# A minibinder against an Erysipelothrix antibiotic biosynthesis monooxygenase

The surface covered by the binder ran along a helical stretch of the target, through the loop that followed it and onto neighbouring strands, mixing lysines and histidines with aromatic and aliphatic side chains. The target was an antibiotic biosynthesis monooxygenase from Erysipelothrix, and the binder was an 81-residue miniprotein that met it with strands and loops.

Target sequence: MLHKYKEIKRFEVTKDYSQIHMTNFMENSIVKGLPGFESIEMGLNSSNPDYDLVVISFTWESKEAFMNFKKSDAHLQSHKKRTPNPKILKYSATHFEVTDEWSQ

Starting binder: MKKENAGYEIDKDGIEAFAYYNAKKNELSVYVDETDRSKEKIKKLKEAVRELIKKELPDKTVKEMKIVKSLEGYILDVKLQ

Here is the predicted structure of the unmutated complex.
């Protein structure tokens, strides 16, 4: 049985930048239409007084689809084109296989 | 002698990265999904990359390694010879 695979990107950005970041990220993302890409979802938490937290979640139909993208020339070239932005204070990402889920 | 482009995953000693070998340019680009560039993490990354090269590109040696900052993380650019 193939399990879906997810990547979560976590950005801490300056208070004046969260909407710009979310808009730019969605506009510049190259994952739409790639084999096995399923969905992208964005969230915002503005409760911290020093920064906004922007979280971006990607869902892939399989680990293979995710890894094919991450190990591709297109992925590497997209990151080479994007220069540092001082409004982005911290960034990290994690990825994992979805092994269980429940919903109503 | 490896003549083809290839991608790799690095997952060792707390270092996670994705790499792409461009055969025409004879270069390996290594992307790291975080802003933390402590001296110790960079040292471990370079060690893991040298091990990857020894394993997957054994006919190559490192000519140059440079860190290039990106919007979401950084790239270790490796020129080979």
């Amino acid at each position: 049985m193939l399990h879906k695979y997810k990547e979560i990107k976590r950005f801490e950005v300056t208070k004046d930048y969260s909407q710009i970041h979310m808009t730019n990220f969605m506009e510049n993302s190259i994952v739409k239409g790639l084999p096995g890409f399923e969905s992208i979802e964005m969230g915002l938490n503005s409760s911290n007084p020093d920064y906004d937290l922007v979280v971006i979640s990607f869902t892939w139909e399989s680990k293979e689809a995710f890894m094919n993208f991450k190990k591709s020339d297109a992925h590497l070239q997209s990151h080479k084109k994007r220069t540092p932005n001082p409004k982005i204070l911290k960034y990290s990402a994690t990825h994992f296989e979805v092994t269980d889920e429940w919903s109503q | 002698m490896k003549k083809e482009n290839a991608g790799y995953e690095i997952d060792k000693d707390g270092i996670e990265a994705f790499a792409y070998y461009n055969a025409k340019k004879n270069e390996l680009s290594v992307y790291v999904d975080e802003t933390d560039r402590s001296k110790e993490k960079i040292k471990k990354l370079k060690e893991a990359v040298r091990e990857l090269i020894k394993k997957e590109l054994p006919d190559k040696t490192v000519k140059e390694m440079k860190i290039v900052k990106s919007l979401e993380g950084y790239i270790l650019d490796v020129k080979l010879q």

All structures and effects described here were computed, and none came from measurement. Each variant was built on and compared with the reference, meaning the best design up to that point.

## The binder's sheet and its flanking loops

The first mutation was V to I at position 30, in the binder's third strand, where valine only grazed target L76. With this variant, binding was expected to stay level with the reference, and valine was retained. Isoleucine made no lasting contact with the target, so its extra carbon probably had nothing there to rest against.

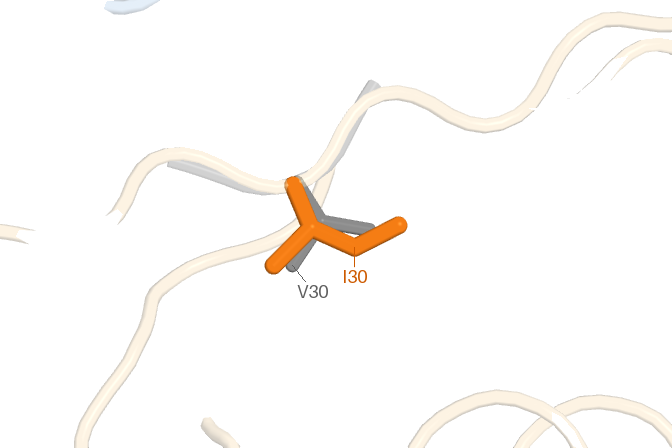
V to I at position 30, with no target residue near enough to draw; close-ups show the old side chain in gray, the new one in orange and target residues in blue. These views use one predicted model apiece and draw its polar contacts as dashes; the description keeps to bonds found in a majority of the models.

Y to K at position 20 replaced a second-strand tyrosine that lay against target S72, D73 and L76. Predicted affinity went down. Lysine reached the same residues, but a flexible chain may have covered them less well than a broad ring, even with an aspartate nearby. Elsewhere, binder L71 lost its backbone hydrogen bond with target R82.

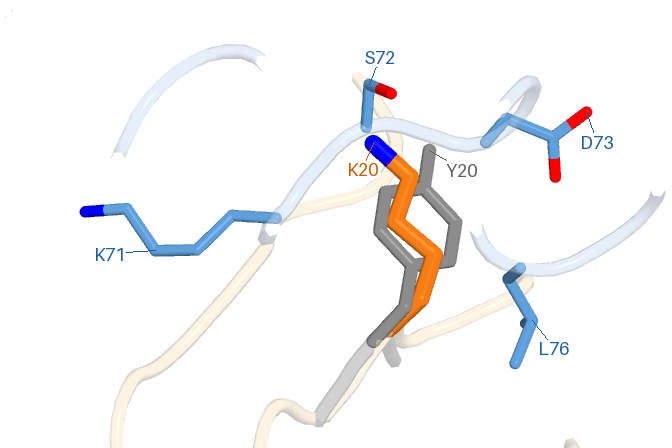
Y to K at position 20, with target K71, S72, D73 and L76.

S to F at position 70 was paired with L to V at position 71. Serine had hydrogen-bonded to the backbone of target H79 and R82, while leucine had touched target R82 and I88 and shared a backbone hydrogen bond with R82. Following these mutations, the binder was predicted to bind far more weakly. Phenylalanine found no stable partner, and valine sat against target R82, T83 and P84 without the backbone bond. The missing hydrogen bonds were a plausible cause, although neither mutation was tested alone.

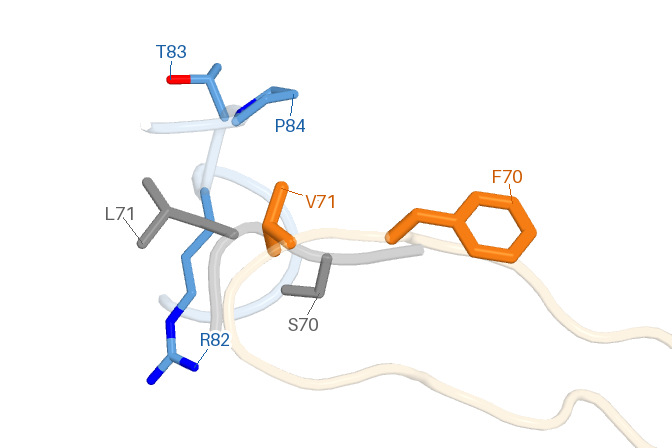
S to F at position 70 and L to V at position 71, with the old binder laid onto the new pose beside target R82, T83 and P84.

Another variant combined E to I at position 9 with D to H at position 33. The first-strand glutamate had touched target M67. The loop aspartate, though close to the like charge of target E7, had formed a salt bridge with target K70 and hydrogen bonds with target Y91 and the A93 backbone. The result was modelled as a looser binder than the reference. Isoleucine touched target M67 and H95, while histidine kept only the contacts with A93. Losing the aspartate's polar interactions may have contributed, but the mutations could not be judged separately.

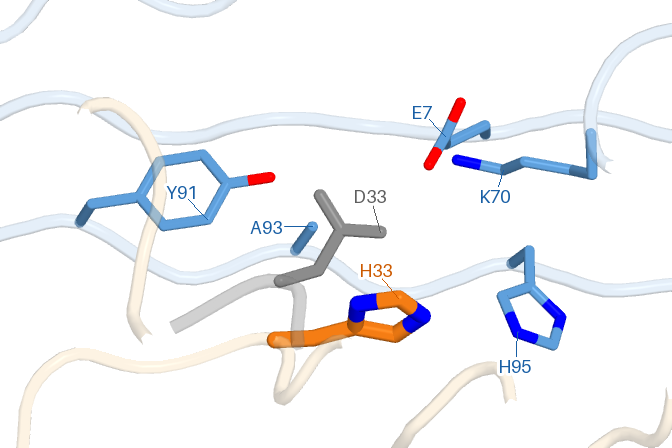
D to H at position 33, with target E7, K70, Y91, A93 and H95.

## Along the target loop around R82

K to L at position 69 changed a fourth-strand residue that rested on target P84. For this mutation, predicted binding was steady, and the reference stood. Leucine rested on the same proline, suggesting that a stretch of hydrocarbon served there with or without a charge at its tip.

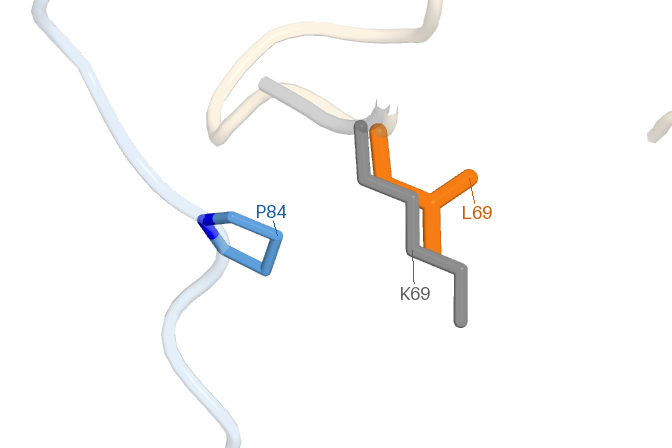
K to L at position 69, with target P84.

E to R at position 72 reversed the charge of a loop residue that formed salt bridges with target K9 and R82 and lay against target F11, H79 and Y91. Binding was expected to decrease relative to the reference. Arginine touched target F11, F25 and Y91 and hydrogen-bonded to H79, but the salt bridges were gone and its positive charge sat near K9. This basic part of the target appeared to suit an acid better.

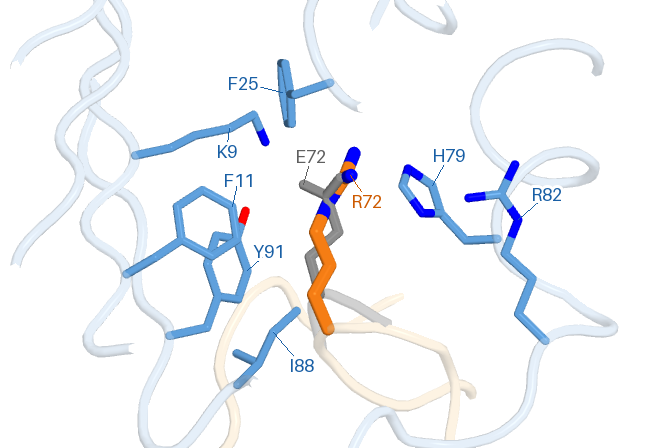
E to R at position 72, with target K9, F11, F25, H79, R82, I88 and Y91.

L to Q at position 71 altered the loop leucine that touched target R82 and I88 and bonded to the R82 backbone. Predicted affinity went up sharply, and this variant became the reference. Glutamine kept the same contacts. Further away, binder E16 gained a hydrogen bond to target H95, while binder D33 and T35 lost some of their hold on the target strand. An amide may have suited the polar surroundings better than leucine, but the contacts did not explain so large a gain.

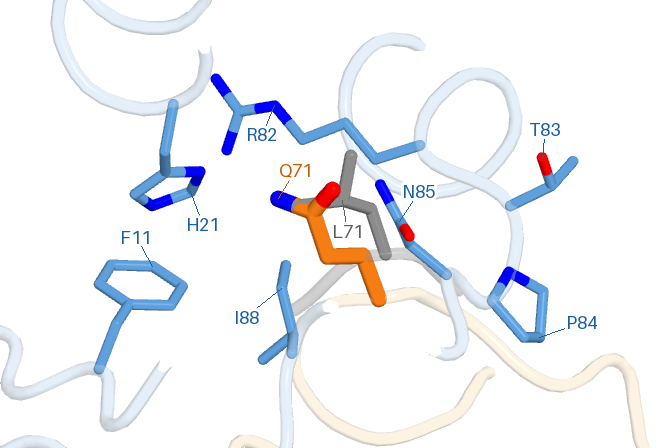
L to Q at position 71, with target F11, H21, R82, T83, P84, N85 and I88.

V to A at position 30 came together with S to T at position 70. Valine had scarcely reached target L76, and serine had bonded to the backbone of target H79 and R82. Following both mutations, the binder was predicted to bind more strongly, and they joined Q71 in the new reference. Alanine had no lasting target contact, while threonine leaned on target H79 without the serine's hydrogen bonds. Binder E72 also gained a hydrogen bond to target Y91. Threonine's added methyl may have improved the fit, but the credit belonged to the pair.

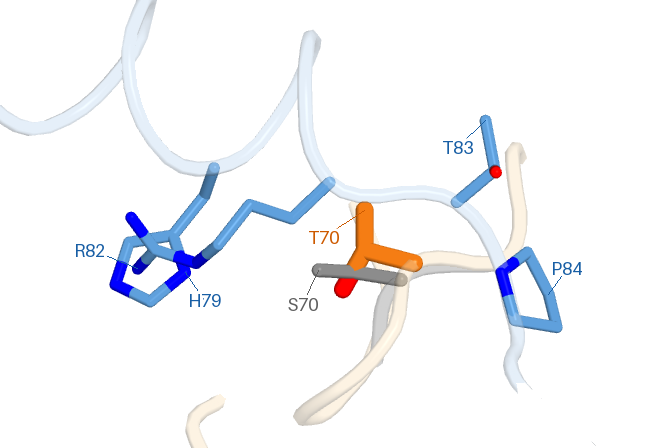
S to T at position 70, with target H79, R82, T83 and P84.

## The target's helical face and neighbouring strand

E to N at position 16 was combined with I to F at position 75. The second-strand glutamate had touched and hydrogen-bonded to target H95, and the fifth-strand isoleucine had lain against target L76 and K80. This gave a looser predicted binder than the reference. Asparagine kept the hydrogen bond but not the packing, phenylalanine added contact with target H79, and binder E72 lost its salt bridge to target K9. Such losses may have outweighed the ring's wider reach, though each mutation's share was unclear.

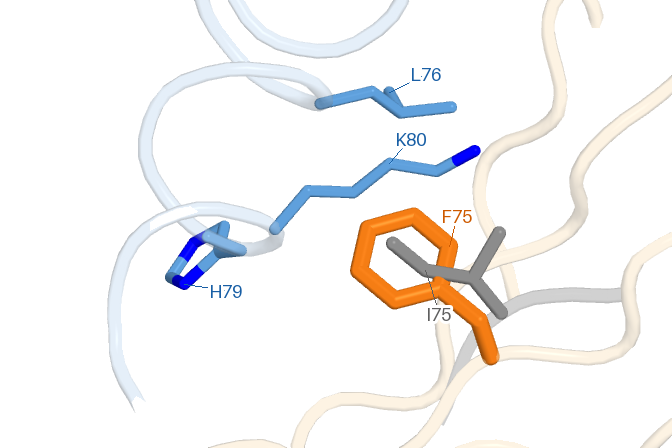
I to F at position 75, with target L76, H79 and K80.

D to S at position 33 accompanied T to Y at position 70. In the reference, aspartate bonded to target Y91 near the like charge of target E7, and threonine touched target H79. For this pair, computed binding was much lower. Serine lay against target Y91 and A93, with a backbone bond to the latter, while tyrosine hydrogen-bonded to target Q77 and touched R82. The whole binder shifted, perhaps to accommodate the ring, and its E16 left target H95.

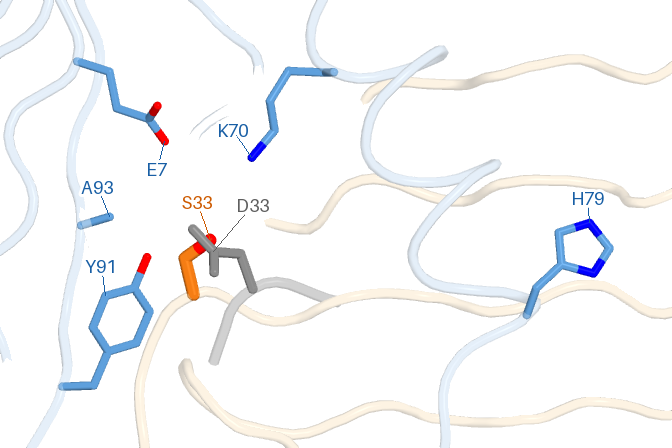
D to S at position 33, with target E7, K70, H79, Y91 and A93.

Y to S at position 20 replaced the ring that now lay against target S72 and D73. With serine in place, binding was expected to fall below that of the reference. The short side chain touched only target L76. Together with the earlier lysine variant, this suggested that the site benefited from tyrosine's broad, flat surface.

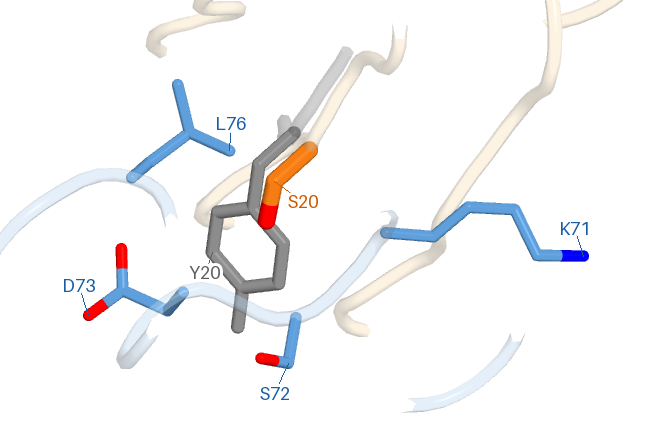
Y to S at position 20, with target K71, S72, D73 and L76.

I to Y at position 75 put a ring where isoleucine had met target L76 and K80. Predicted affinity stayed about the same, and isoleucine was kept. Tyrosine touched only K80. Binder S29 gained a hydrogen bond to that lysine, while binder E72 lost its salt bridge to target K9 and bonded to target H79, so gains and losses may have cancelled.

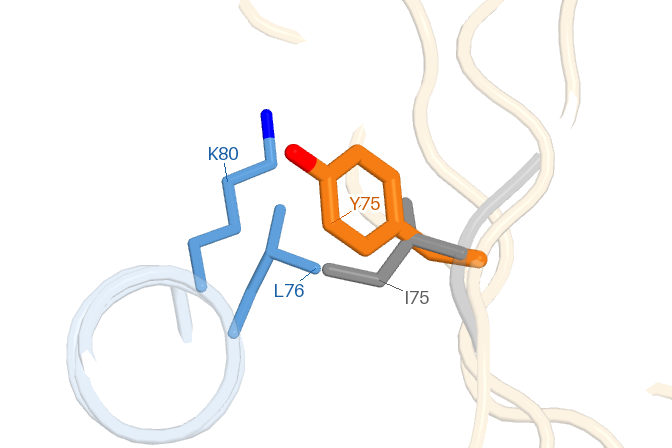
I to Y at position 75, with target L76 and K80.

Y to F at position 31 removed the hydroxyl from a third-strand tyrosine that lay against target H75 and H79 and hydrogen-bonded to the latter. Following this mutation, the binder was predicted to bind about as strongly as before, leaving the reference unchanged. Phenylalanine still touched both histidines, and binder D33 regained its salt bridge with target K70. The hydroxyl seemed dispensable while the ring remained.

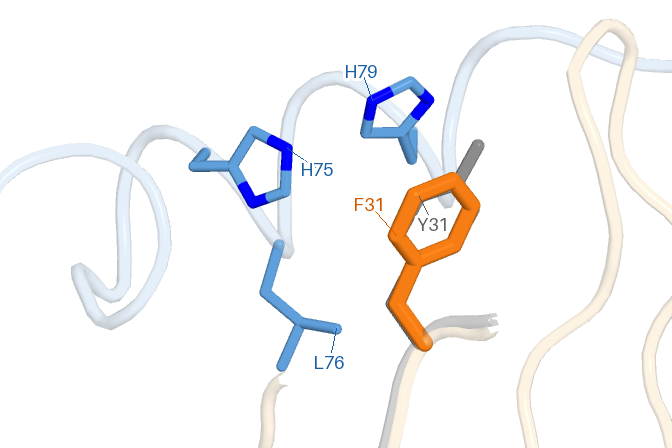
Y to F at position 31, with target H75, L76 and H79.

F to Y at position 18 added a hydroxyl to the second-strand ring resting on target M67 and K70. The variant was modelled as about as tight a binder as the reference and was not carried forward. Tyrosine kept both partners, probably because either ring could cover the methionine and the hydrocarbon part of the lysine.

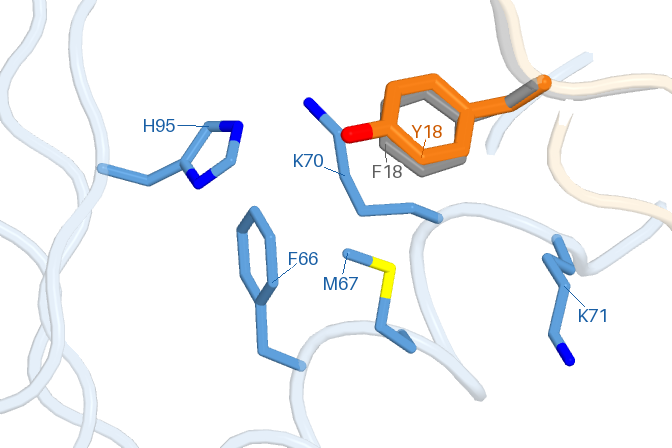
F to Y at position 18, with target F66, M67, K70, K71 and H95.

F to N at position 18 was tried with I to V at position 75. Phenylalanine had covered target M67 and K70, and isoleucine target L76 and K80. For this variant, predicted binding was lower. Asparagine kept only K70 and valine only L76. Reduced nonpolar packing was the likely reason, but it could not be assigned to either position.

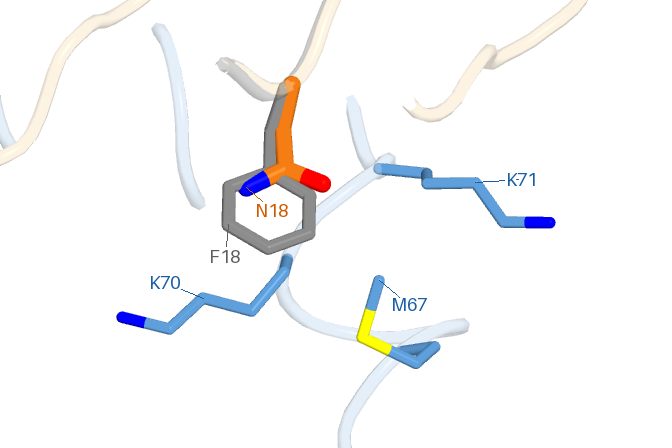
F to N at position 18, with target M67, K70 and K71.

## The helix-to-loop junction at target H79 and K80

T to Y at position 70 was paired with Q to E at position 71. Threonine had touched target H79, and glutamine had met target R82 and I88 while bonding to the R82 backbone. With both mutations present, binding was expected to decrease greatly relative to the reference. Tyrosine stayed on H79, whereas glutamate hydrogen-bonded to target N85, kept I88 and lost R82. Either the ring's bulk or the new charge could have unsettled this segment of the binder.

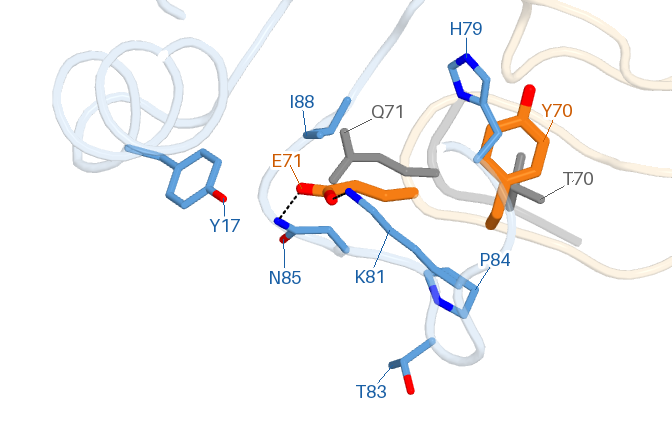
T to Y at position 70 and Q to E at position 71, with target residues including H79, P84, N85 and I88.

T to Y at position 70 was then made alone, again replacing the threonine against target H79. Predicted affinity went down steeply. Tyrosine touched target H79 and K80, while binder E72 lost its hydrogen bond to target Y91 and binder I75 left target L76. This mutation was therefore sufficient for a large predicted loss. Every variant with a ring here fared similarly, suggesting that the site had room only for a small side chain.

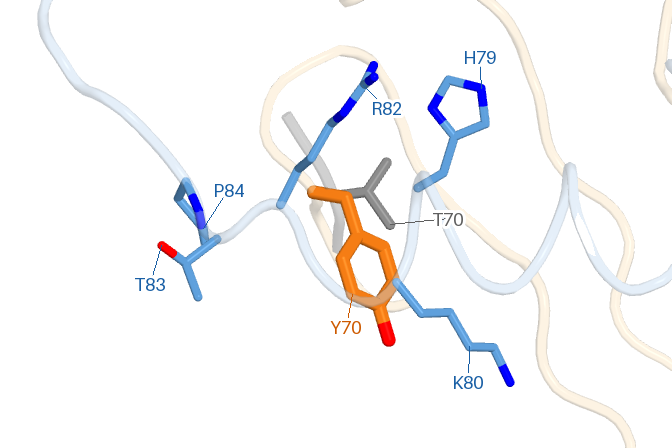
T to Y at position 70, with target H79, K80, R82, T83 and P84.

S to D at position 29 introduced a charge in the third strand, where serine had touched target L76. Following this mutation, the binder was predicted to bind more weakly. Aspartate kept that contact and formed a salt bridge with target K80, but binder D77 lost its own bridge to the same lysine. The acids probably competed for one partner, adding charge to the interface for little return.

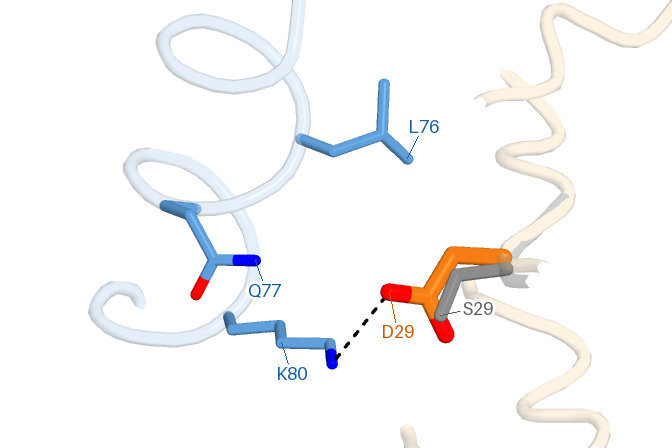
S to D at position 29, with target L76, Q77 and K80.

## The interface as a whole

The best design carried V to A at position 30, S to T at position 70 and L to Q at position 71. It was predicted to bind far better than the starting binder, and its interface was modelled with confidence.

Final binder: MKKENAGYEIDKDGIEAFAYYNAKKNELSAYVDETDRSKEKIKKLKEAVRELIKKELPDKTVKEMKIVKTQEGYILDVKLQ

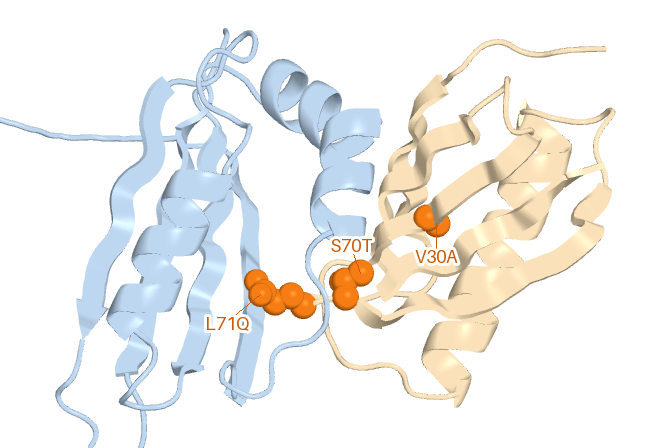
The whole final complex, with the target in pale blue, the binder in pale orange and the side chains that differ from the start as orange spheres.

The predictions were most sensitive to binder positions 70 to 72. They favored a small residue such as threonine at 70 against target H79, glutamine at 71 with its backbone bonded to target R82, and glutamate at 72 pairing with target K9 and R82.

Across the binder's sheet, they favored tyrosine at 20 and accepted either phenylalanine or tyrosine at 18 and 31. Isoleucine or tyrosine served at 75, and lysine or leucine at 69. The best design also had alanine at 30, E16 against target H95, D33 against target Y91 and D77 against target K80, although no variant isolated their contributions.

The predictions argued against an aromatic ring at 70, a positive charge at 72, lysine or serine at 20, a competing acid at 29, and shrinking 18 and 75 together.